Designing a small binder for a phage tail terminator protein

How do you grip a surface that is part oil and part charge? This site on the phage tail terminator protein from Pyramidobacter mixes hydrophobic side chains with acidic and other polar groups, spread over strands and loops. A binder has to cover the greasy parts without stranding polar atoms away from water.

The target sequence: MTLVEAIRALVAGAGVQNVYIVDAPESLLSAGAVVVIPYGADTYETLPIGMQHFQIRVSAASFVASEALCWQAFRALADKTITGADRRCISSVAANQEPFFLGKEDALYIHEFNVQVTACWKE

The starting binder, 73 residues long: MSRREERRELLEKVEEALKNPDRAFEDKEPPGYSHSAPGPDGRFEVTIPGFTLSLSRKQLRVFLEMLREVLER

Folding the sequences together gives this model.
């Protein structure tokens, strides 16, 4: 299981039904969707340590629904240890980035936050 | 410095930090390792080359234990 799949599983395990990686069906965005978007990774050249970066983007048909769903996803990921990868991971480093309102696009209200996952892997 | 040497040195720093993780620890000799005392929000800042992490107390202990485990291999 990849780290992005583990992030999705944590959010889904907290009771969020519409959680997608990279892209969600457009028809589900207004019903409330959480999209996990990987956008970078850093590694340490000589040690088995890496950090992967993810944006958690949330949309819904109202500001209140989008905000609530985004905070639900945030609580599911904050200060968590991810399991199910080949190694243990720490899922949250977003100390100064709580959910924030990104904007309104057409009839959709969008919130987001970022997480960093530090992983050590077996060789 | 060889990969094996670097791991051995980092392992020693991790073991020393684990003796009292609630205290600030800093050793800038390569490979550098430091972590802060807990800030007002109860979080620790951890710095290794290439990374700065903000961790809860539980996460810091897990992180240090995880590092020790993989470095011992």
């Amino acid at each position: 299981m990849t780290l992005v799949e583990a992030i999705r599983a944590l959010v889904a395990g907290a009771g969020v039904q519409n959680v997608y990686i990279v892209d969600a069906p457009e028809s589900l965005l207004s019903a409330g969707a959480v999209v996990v978007i990987p956008y970078g990774a850093d590694t340490y050249e000589t040690l088995p340590i890496g950090m992967q970066h993810f944006q958690i983007r949330v949309s819904a048909a109202s500001f209140v629904a989008s905000e609530a769903l985004c905070w639900q996803a945030f609580r599911a990921l904050a200060d968590k240890t991810i399991t199910g990868a080949d190694r243990r991971c720490i899922s949250s480093v977003a100390a100064n980035q709580e959910p924030f309102f990104l904007g309104k696009e057409d009839a959709l209200y969008i919130h987001e936050f970022n997480v960093q996952v530090t992983a050590c892997w077996k060789e | 410095m060889s990969r094996r040497e670097e791991r051995r040195e980092l392992l020693e720093k991790v073991e020393e930090a684990l003796k009292n993780p609630d205290r600030a620890f800093e050793d800038k000799e390569p490979p550098g390792y430091s972590h802060s005392a807990p800030g007002p929000d109860g979080r620790f800042e951890v710095t290794i080359p290439g990374f700065t992490l903000s961790l809860s107390r539980k996460q810091l202990r897990v992180f240090l234990e995880m590092l020790r485990e993989v470095l011992e291999r």

Every structure and outcome here is computed by a model, and none is measured in the lab. Each design makes changes to the best design so far and is compared with it.

1. What is I48->V/Q59->N likely to do to binding? The binder's I48 has no lasting hold on the target, while Q59, in the second helix, rests against the target's D79 and I90. Prediction: likely enhance it greatly. V48 meets the target's Y44, the shorter N59 hydrogen bonds to D79, and the binder's P49 gains a backbone hydrogen bond with the target's E45. The smaller side chains may allow a closer fit, though neither can be credited alone. Both are carried forward.

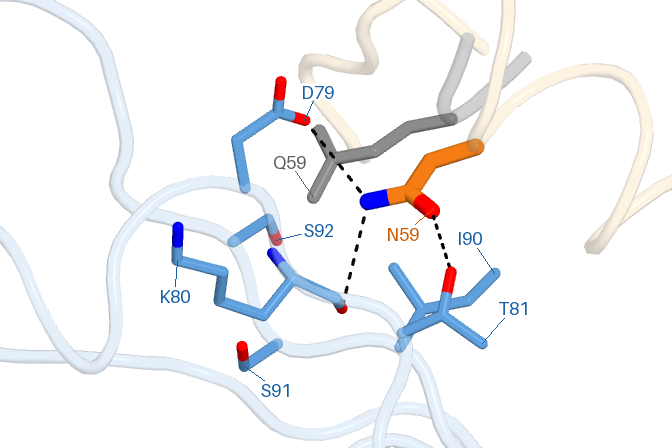
Q59->N near the target's D79 and I90, with the old side chain gray, the new one orange and target residues blue. In every panel, a dashed line is a polar contact in that particular model; the text goes by what most predictions agree on, which may be fewer bonds.

2. Would G50->R/F51->L make a stronger or a weaker candidate? The binder's loop residue G50 brushes the target's D42 and T43, and F51, on the next strand, lies against those two plus Y44, G50, M51 and T118. Prediction: much weaker, it seems. The model cannot place the binder reliably. Leucine may cover too little of the ring's broad footprint, or arginine may crowd the loop.

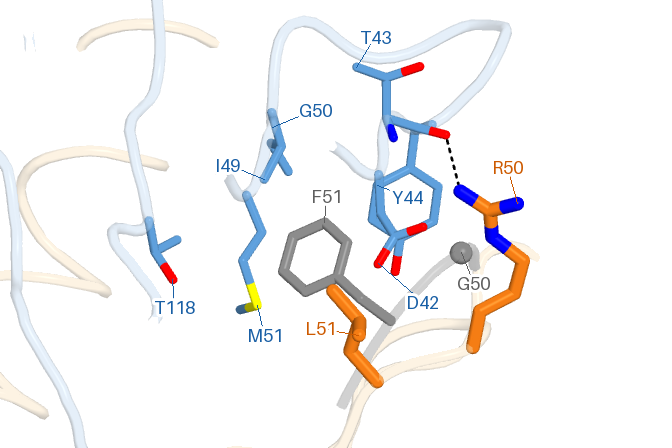
G50->R/F51->L with the target's D42, T43, Y44 and M51.

3. Is predicted binding gained or reduced with L10->I/L55->F? The binder's L10, in the first helix, grazes the target's Y44, and its strand residue L55 grazes I90 and S92. Prediction: greatly reduced. I10 reaches the target's L47 and F55 presses against I90, but the binder shifts, losing backbone hydrogen bonds to Y44 and E45. The new hydrophobic contacts probably cannot repay that loss.

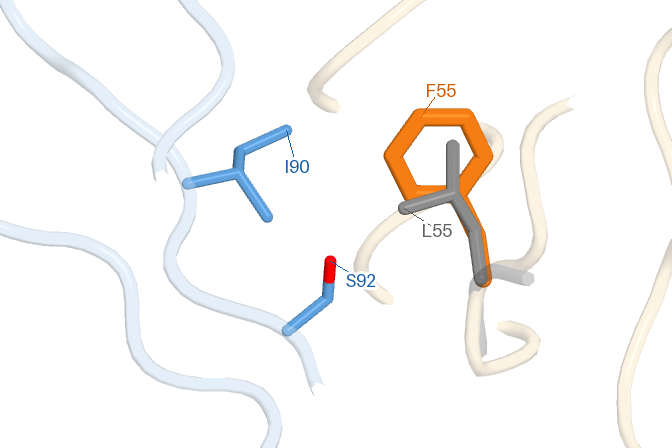
L55->F beside the target's I90 and S92.

4. What is L10->Y/T52->M likely to do to binding? The binder's L10 and T52 only skim the target, at Y44 and M51 respectively. Prediction: likely diminish it. Y10 hydrogen bonds to the target's Y44, and M52 still only skims M51. Meanwhile the binder's G32 loses its backbone bond to Y44, and S56 its bond to the target's D79. Tyrosine may be competing with an existing partner.

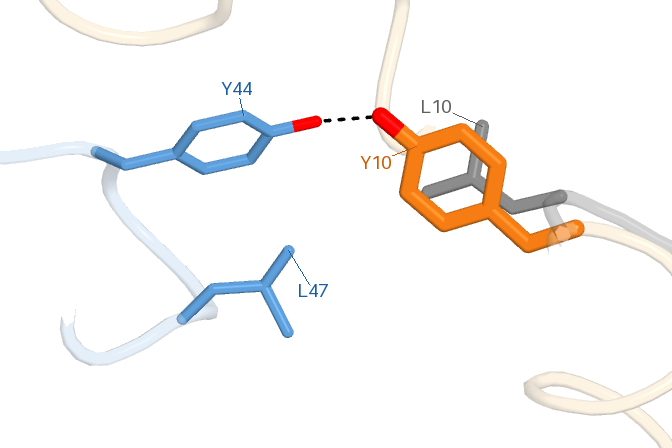
L10->Y near the target's Y44 and L47.

5. Would V48->I/G50->E make a stronger or a weaker candidate? The binder's V48 sits against the target's Y44, and G50 lies near D42 and T43. Prediction: much weaker, it seems. No dependable binding arrangement emerges. The starting binder docks with isoleucine at 48, so suspicion falls on glutamate, which could crowd the loop and brings negative charge near the target's D42.

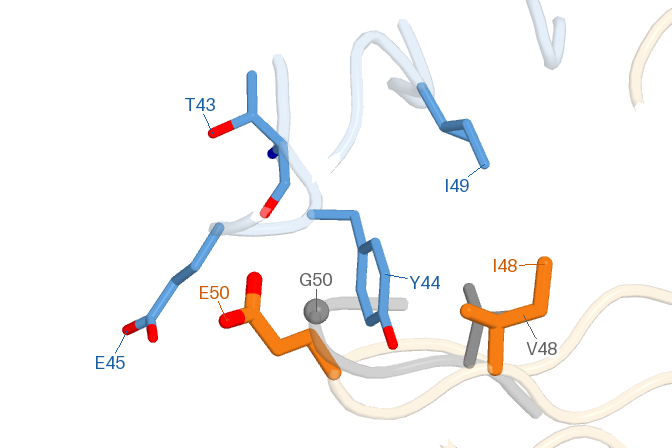
G50->E/V48->I with the target's T43, Y44 and E45.

6. Is predicted binding gained or reduced with V70->Y/L71->R? Late in the binder's second helix, V70 nestles among the target's L47, P48, I49 and C120, and L71 leans on L47. Prediction: greatly reduced. The binder's position becomes uncertain. Tyrosine may be too large for valine's place, and charged arginine seems a poor partner for a leucine.

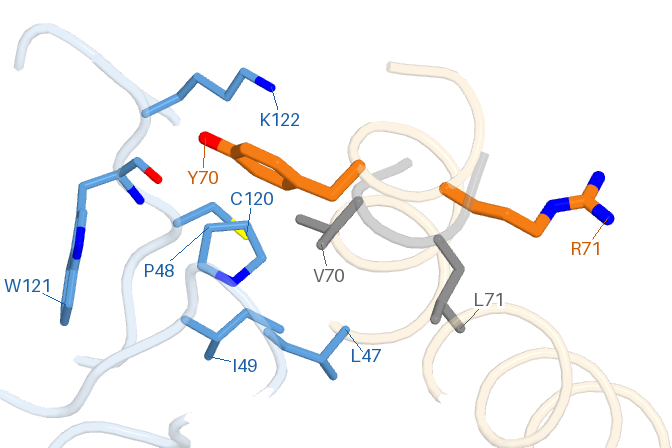
V70->Y/L71->R by the target's L47, P48, I49 and C120.

7. What is S56->I/F63->M likely to do to binding? The binder's loop residue S56 hydrogen bonds to the target's D79, and helical F63 contacts I90 and T118. Prediction: likely diminish it sharply. The model settles on no trustworthy complex. Isoleucine has no hydroxyl to offer aspartate, and flexible methionine lacks the ring's flat face, so either could be responsible.

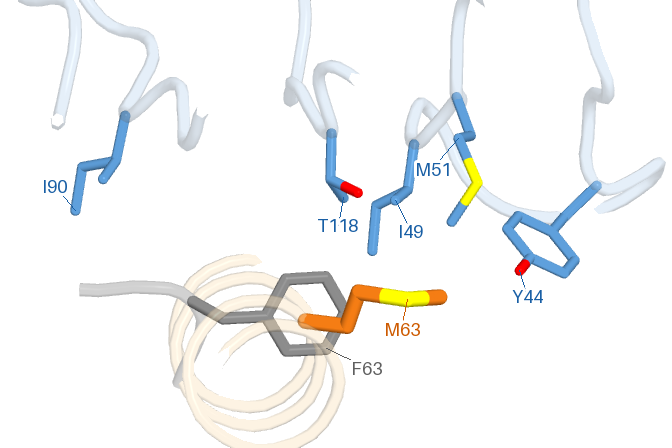
F63->M near the target's Y44, I90 and T118.

8. Would F51->H/V70->I make a stronger or a weaker candidate? The binder's F51 spans the patch around the target's Y44 and M51, while V70 sits between L47 and C120. Prediction: much weaker, it seems. The docking is too uncertain to read contacts from. Histidine keeps a ring but is smaller and more polar, which may suit this patch poorly; isoleucine's extra carbon could also intrude.

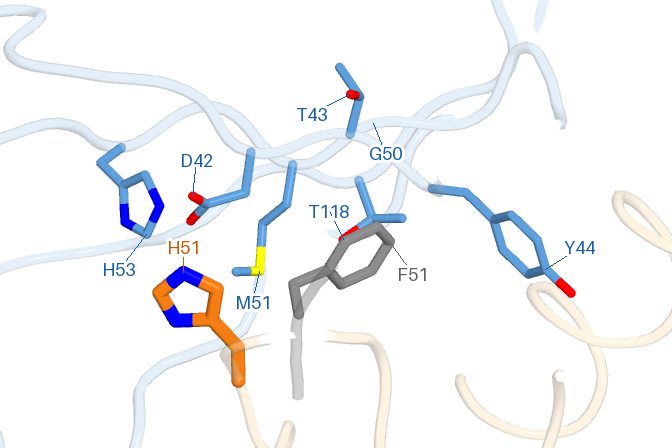
F51->H laid onto the earlier design's pose, with the target's D42, Y44 and M51.

9. Is predicted binding gained or reduced with L53->M/E72->S? The binder's strand residue L53 touches the target's M51, and E72, at the helix end, makes no regular contact. Prediction: gained. M53 reaches the target's T118, while S72 stays uninvolved. The binder's L55 settles against the target's I90 and N59 bonds to the backbone of S91, although S56 lets go of D79. Methionine's longer, unbranched chain plausibly fits better, but it is not tested alone. Both changes are kept.

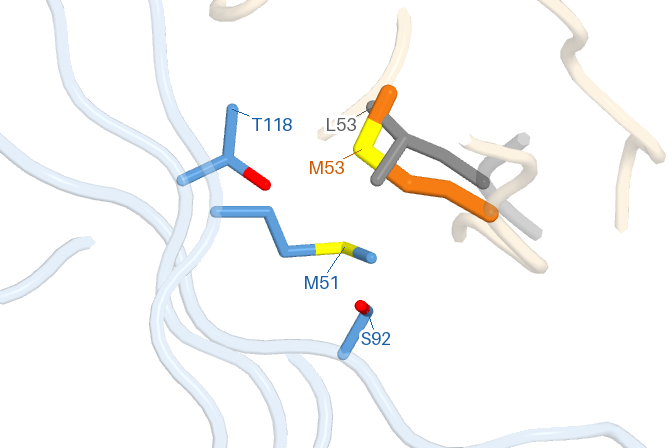
L53->M with the target's M51, S92 and T118.

10. What is F51->V/S54->L likely to do to binding? The binder's F51 covers the target's D42 to Y44, G50, M51 and T118, while S54 lightly meets D79 and S92 to A95. Prediction: likely diminish it. The binder moves, leaving V51 against the target's M51 and Q116, and L54 against A95. Its M53 and L55 lose their partners, T118 and I90. Valine is probably too small to stand in for the ring.

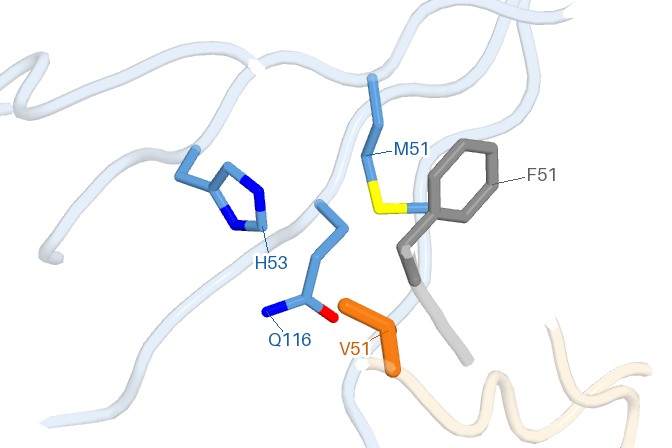
F51->V with the old binder laid onto the new pose, near the target's M51, H53 and Q116.

11. Would G32->D/L55->H make a stronger or a weaker candidate? The binder's G32 hydrogen bonds through its backbone to the target's Y44, and L55 rests on I90. Prediction: much weaker, it seems. D32 preserves the backbone bond, but H55 leaves the target's I90 and merely grazes T118. The binder's N59 also loses I90. Together with the phenylalanine result, this suggests that rings fit position 55 badly.

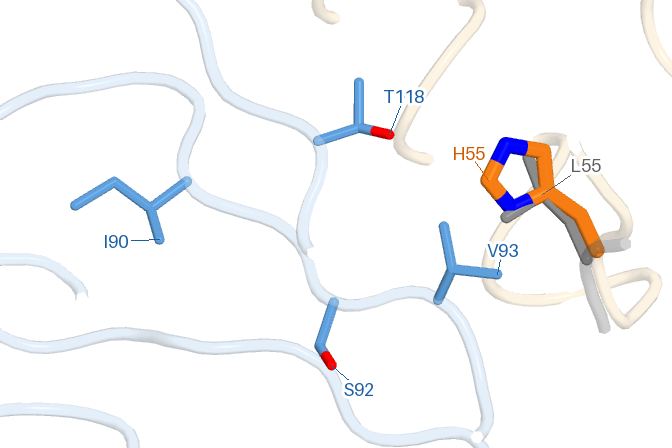
L55->H near the target's I90 and T118.

12. Is predicted binding gained or reduced with D27->L/L67->V? The binder's D27, in its first strand, has no persistent target contact, and helical L67 skims the target's Y44, L47 and I49. Prediction: gained. Both replacements touch as little as before, so their own contacts do not explain it. Elsewhere, the binder's P31 gains a backbone hydrogen bond to the target's T46 and meets L47, while its R43 loses a salt bridge to D79. The binder's internal packing may have adjusted. Both changes are carried forward.

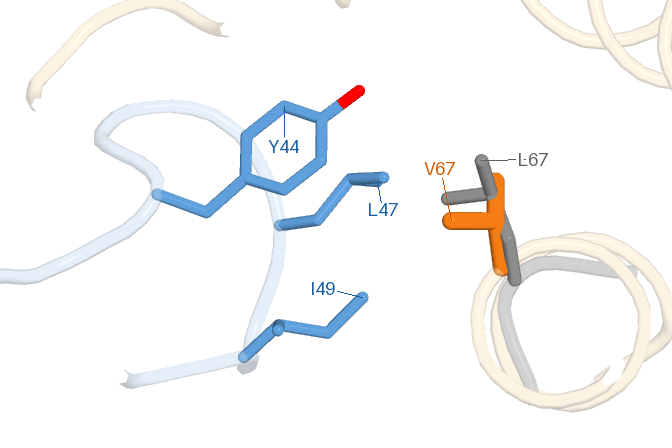
L67->V with the target's Y44, L47 and I49.

13. What is R3->E/L60->F likely to do to binding? Neither R3, in the binder's first helix, nor L60, in its second, regularly touches the target. Prediction: likely nothing. The new residues stay clear too, which probably explains why a charge reversal and an added ring matter so little. Neither is kept.

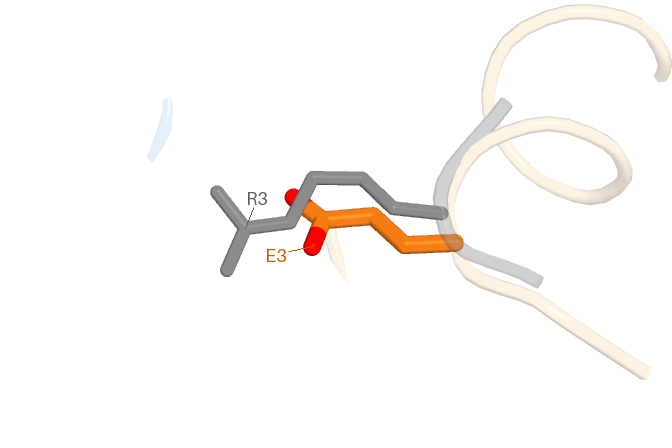
R3->E, with no target residue close enough to draw.

14. Would T52->A/N59->W make a stronger or a weaker candidate? The binder's T52 brushes the target's M51, and N59 hydrogen bonds to D79. Prediction: weaker, it seems. A52 still brushes M51, and W59 keeps the bond while spreading over the target's D79, K80 and T81. However, the binder's M53 loses T118, and S56 loses its restored bond to D79. The bulky ring may unsettle its neighbors, though both designs that replace T52 fare worse.

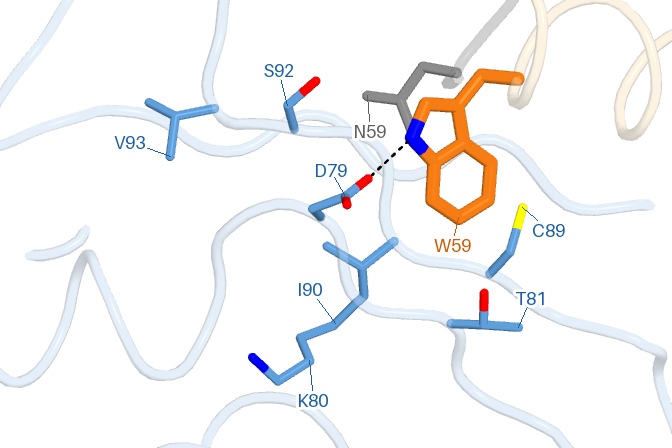
N59->W beside the target's D79, K80 and T81.

15. Is predicted binding gained or reduced with E15->L/L60->F? The binder's helical residues E15 and L60 both lack stable target contacts. Prediction: neither; it is about unchanged. Their replacements also remain outside the interface. At the target's D79, the binder's R43 regains its salt bridge as S56 loses its hydrogen bond, perhaps an even trade. The changes are dropped.

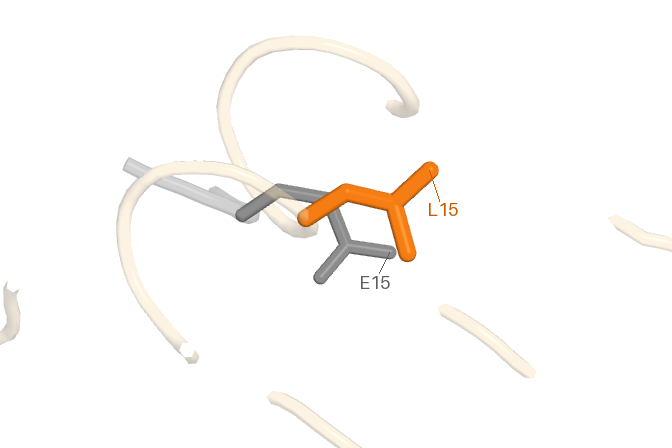
E15->L, with no target residue within drawing range.

16. What is G50->A/S54->A likely to do to binding? The binder's G50 sits lightly against the target's D42, T43 and E45, and S54 grazes N96. Prediction: likely diminish it greatly. The model finds no convincing placement. Every design replacing G50 ends this way, suggesting that the loop needs glycine's tiny size or backbone freedom, although each carries a second change.

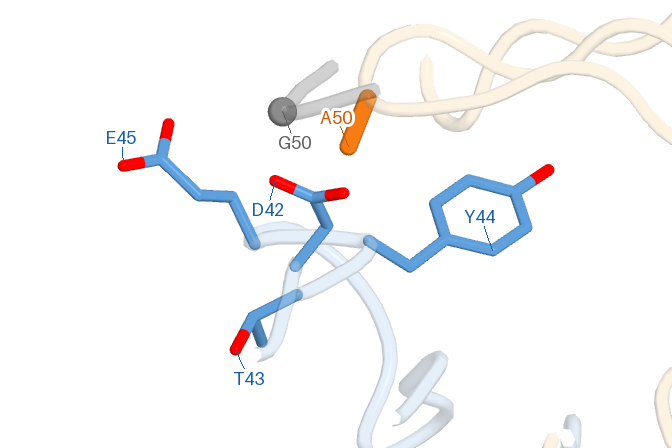
G50->A with the target's D42, T43, Y44 and E45.

17. Would P31->R/E65->R make a stronger or a weaker candidate? The binder's P31 lies against the target's L47 and bonds through its backbone to T46, while E65 has no sustained contact. Prediction: weaker, it seems. R31 only brushes T46, R65 stays clear, and the binder's G32 loses its bond to the target's Y44. Proline's rigidity may hold this loop in position.

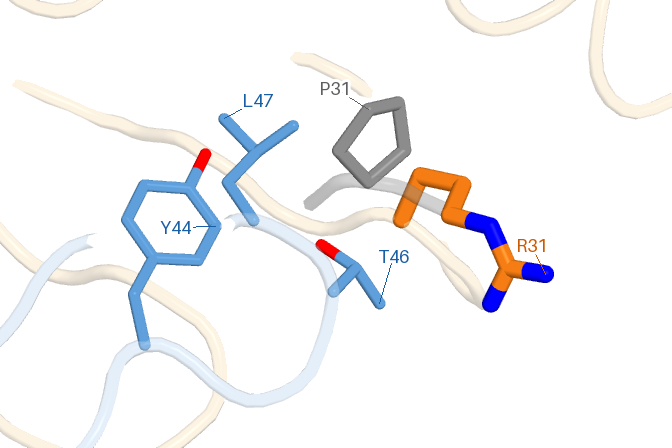
P31->R near the target's Y44, T46 and L47.

The best design overall is the twelfth, carrying D27->L/I48->V/L53->M/Q59->N/L67->V/E72->S. Its predicted binding is far better than the starting binder's, and its modelled interface is confident.

The final sequence: MSRREERRELLEKVEEALKNPDRAFELKEPPGYSHSAPGPDGRFEVTVPGFTMSLSRKNLRVFLEMVREVLSR

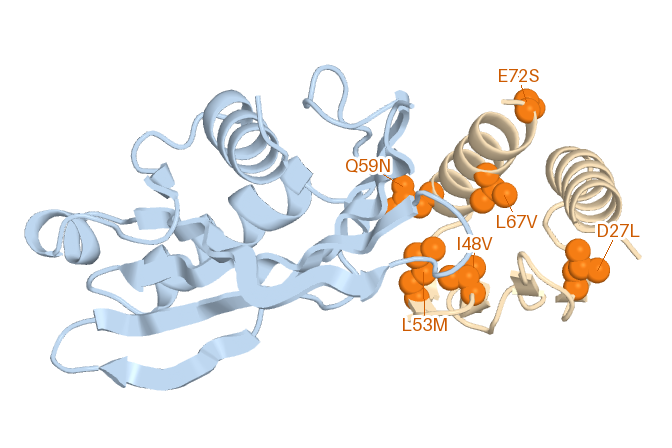
The whole final complex, with the target pale blue, the binder pale orange and side chains that differ from the start as orange spheres.

What does this target want? Along its stretch from D42 to L47, the predictions favor close backbone contact: hydrogen bonds from the binder's P31, G32 and P49, supported by a compact V48 and glycine at 50. They favor phenylalanine at binder position 51, against the target's Y44 and M51, with methionine at 53 reaching T118.

In the second helix, the favored arrangement keeps F63, M66, V70 and L71 as a hydrophobic face over the target's L47, I49, I90 and C120. The target's D79 seems best served by small hydrogen bond donors, the binder's S56 and N59.

The predictions argue against any side chain at binder position 50, smaller or polar residues at 51, rings at 55, and added bulk at 59 or 70, with the caution that all these changes come in pairs. An extra contact seems a poor bargain when the backbone hydrogen bonds are lost along the way.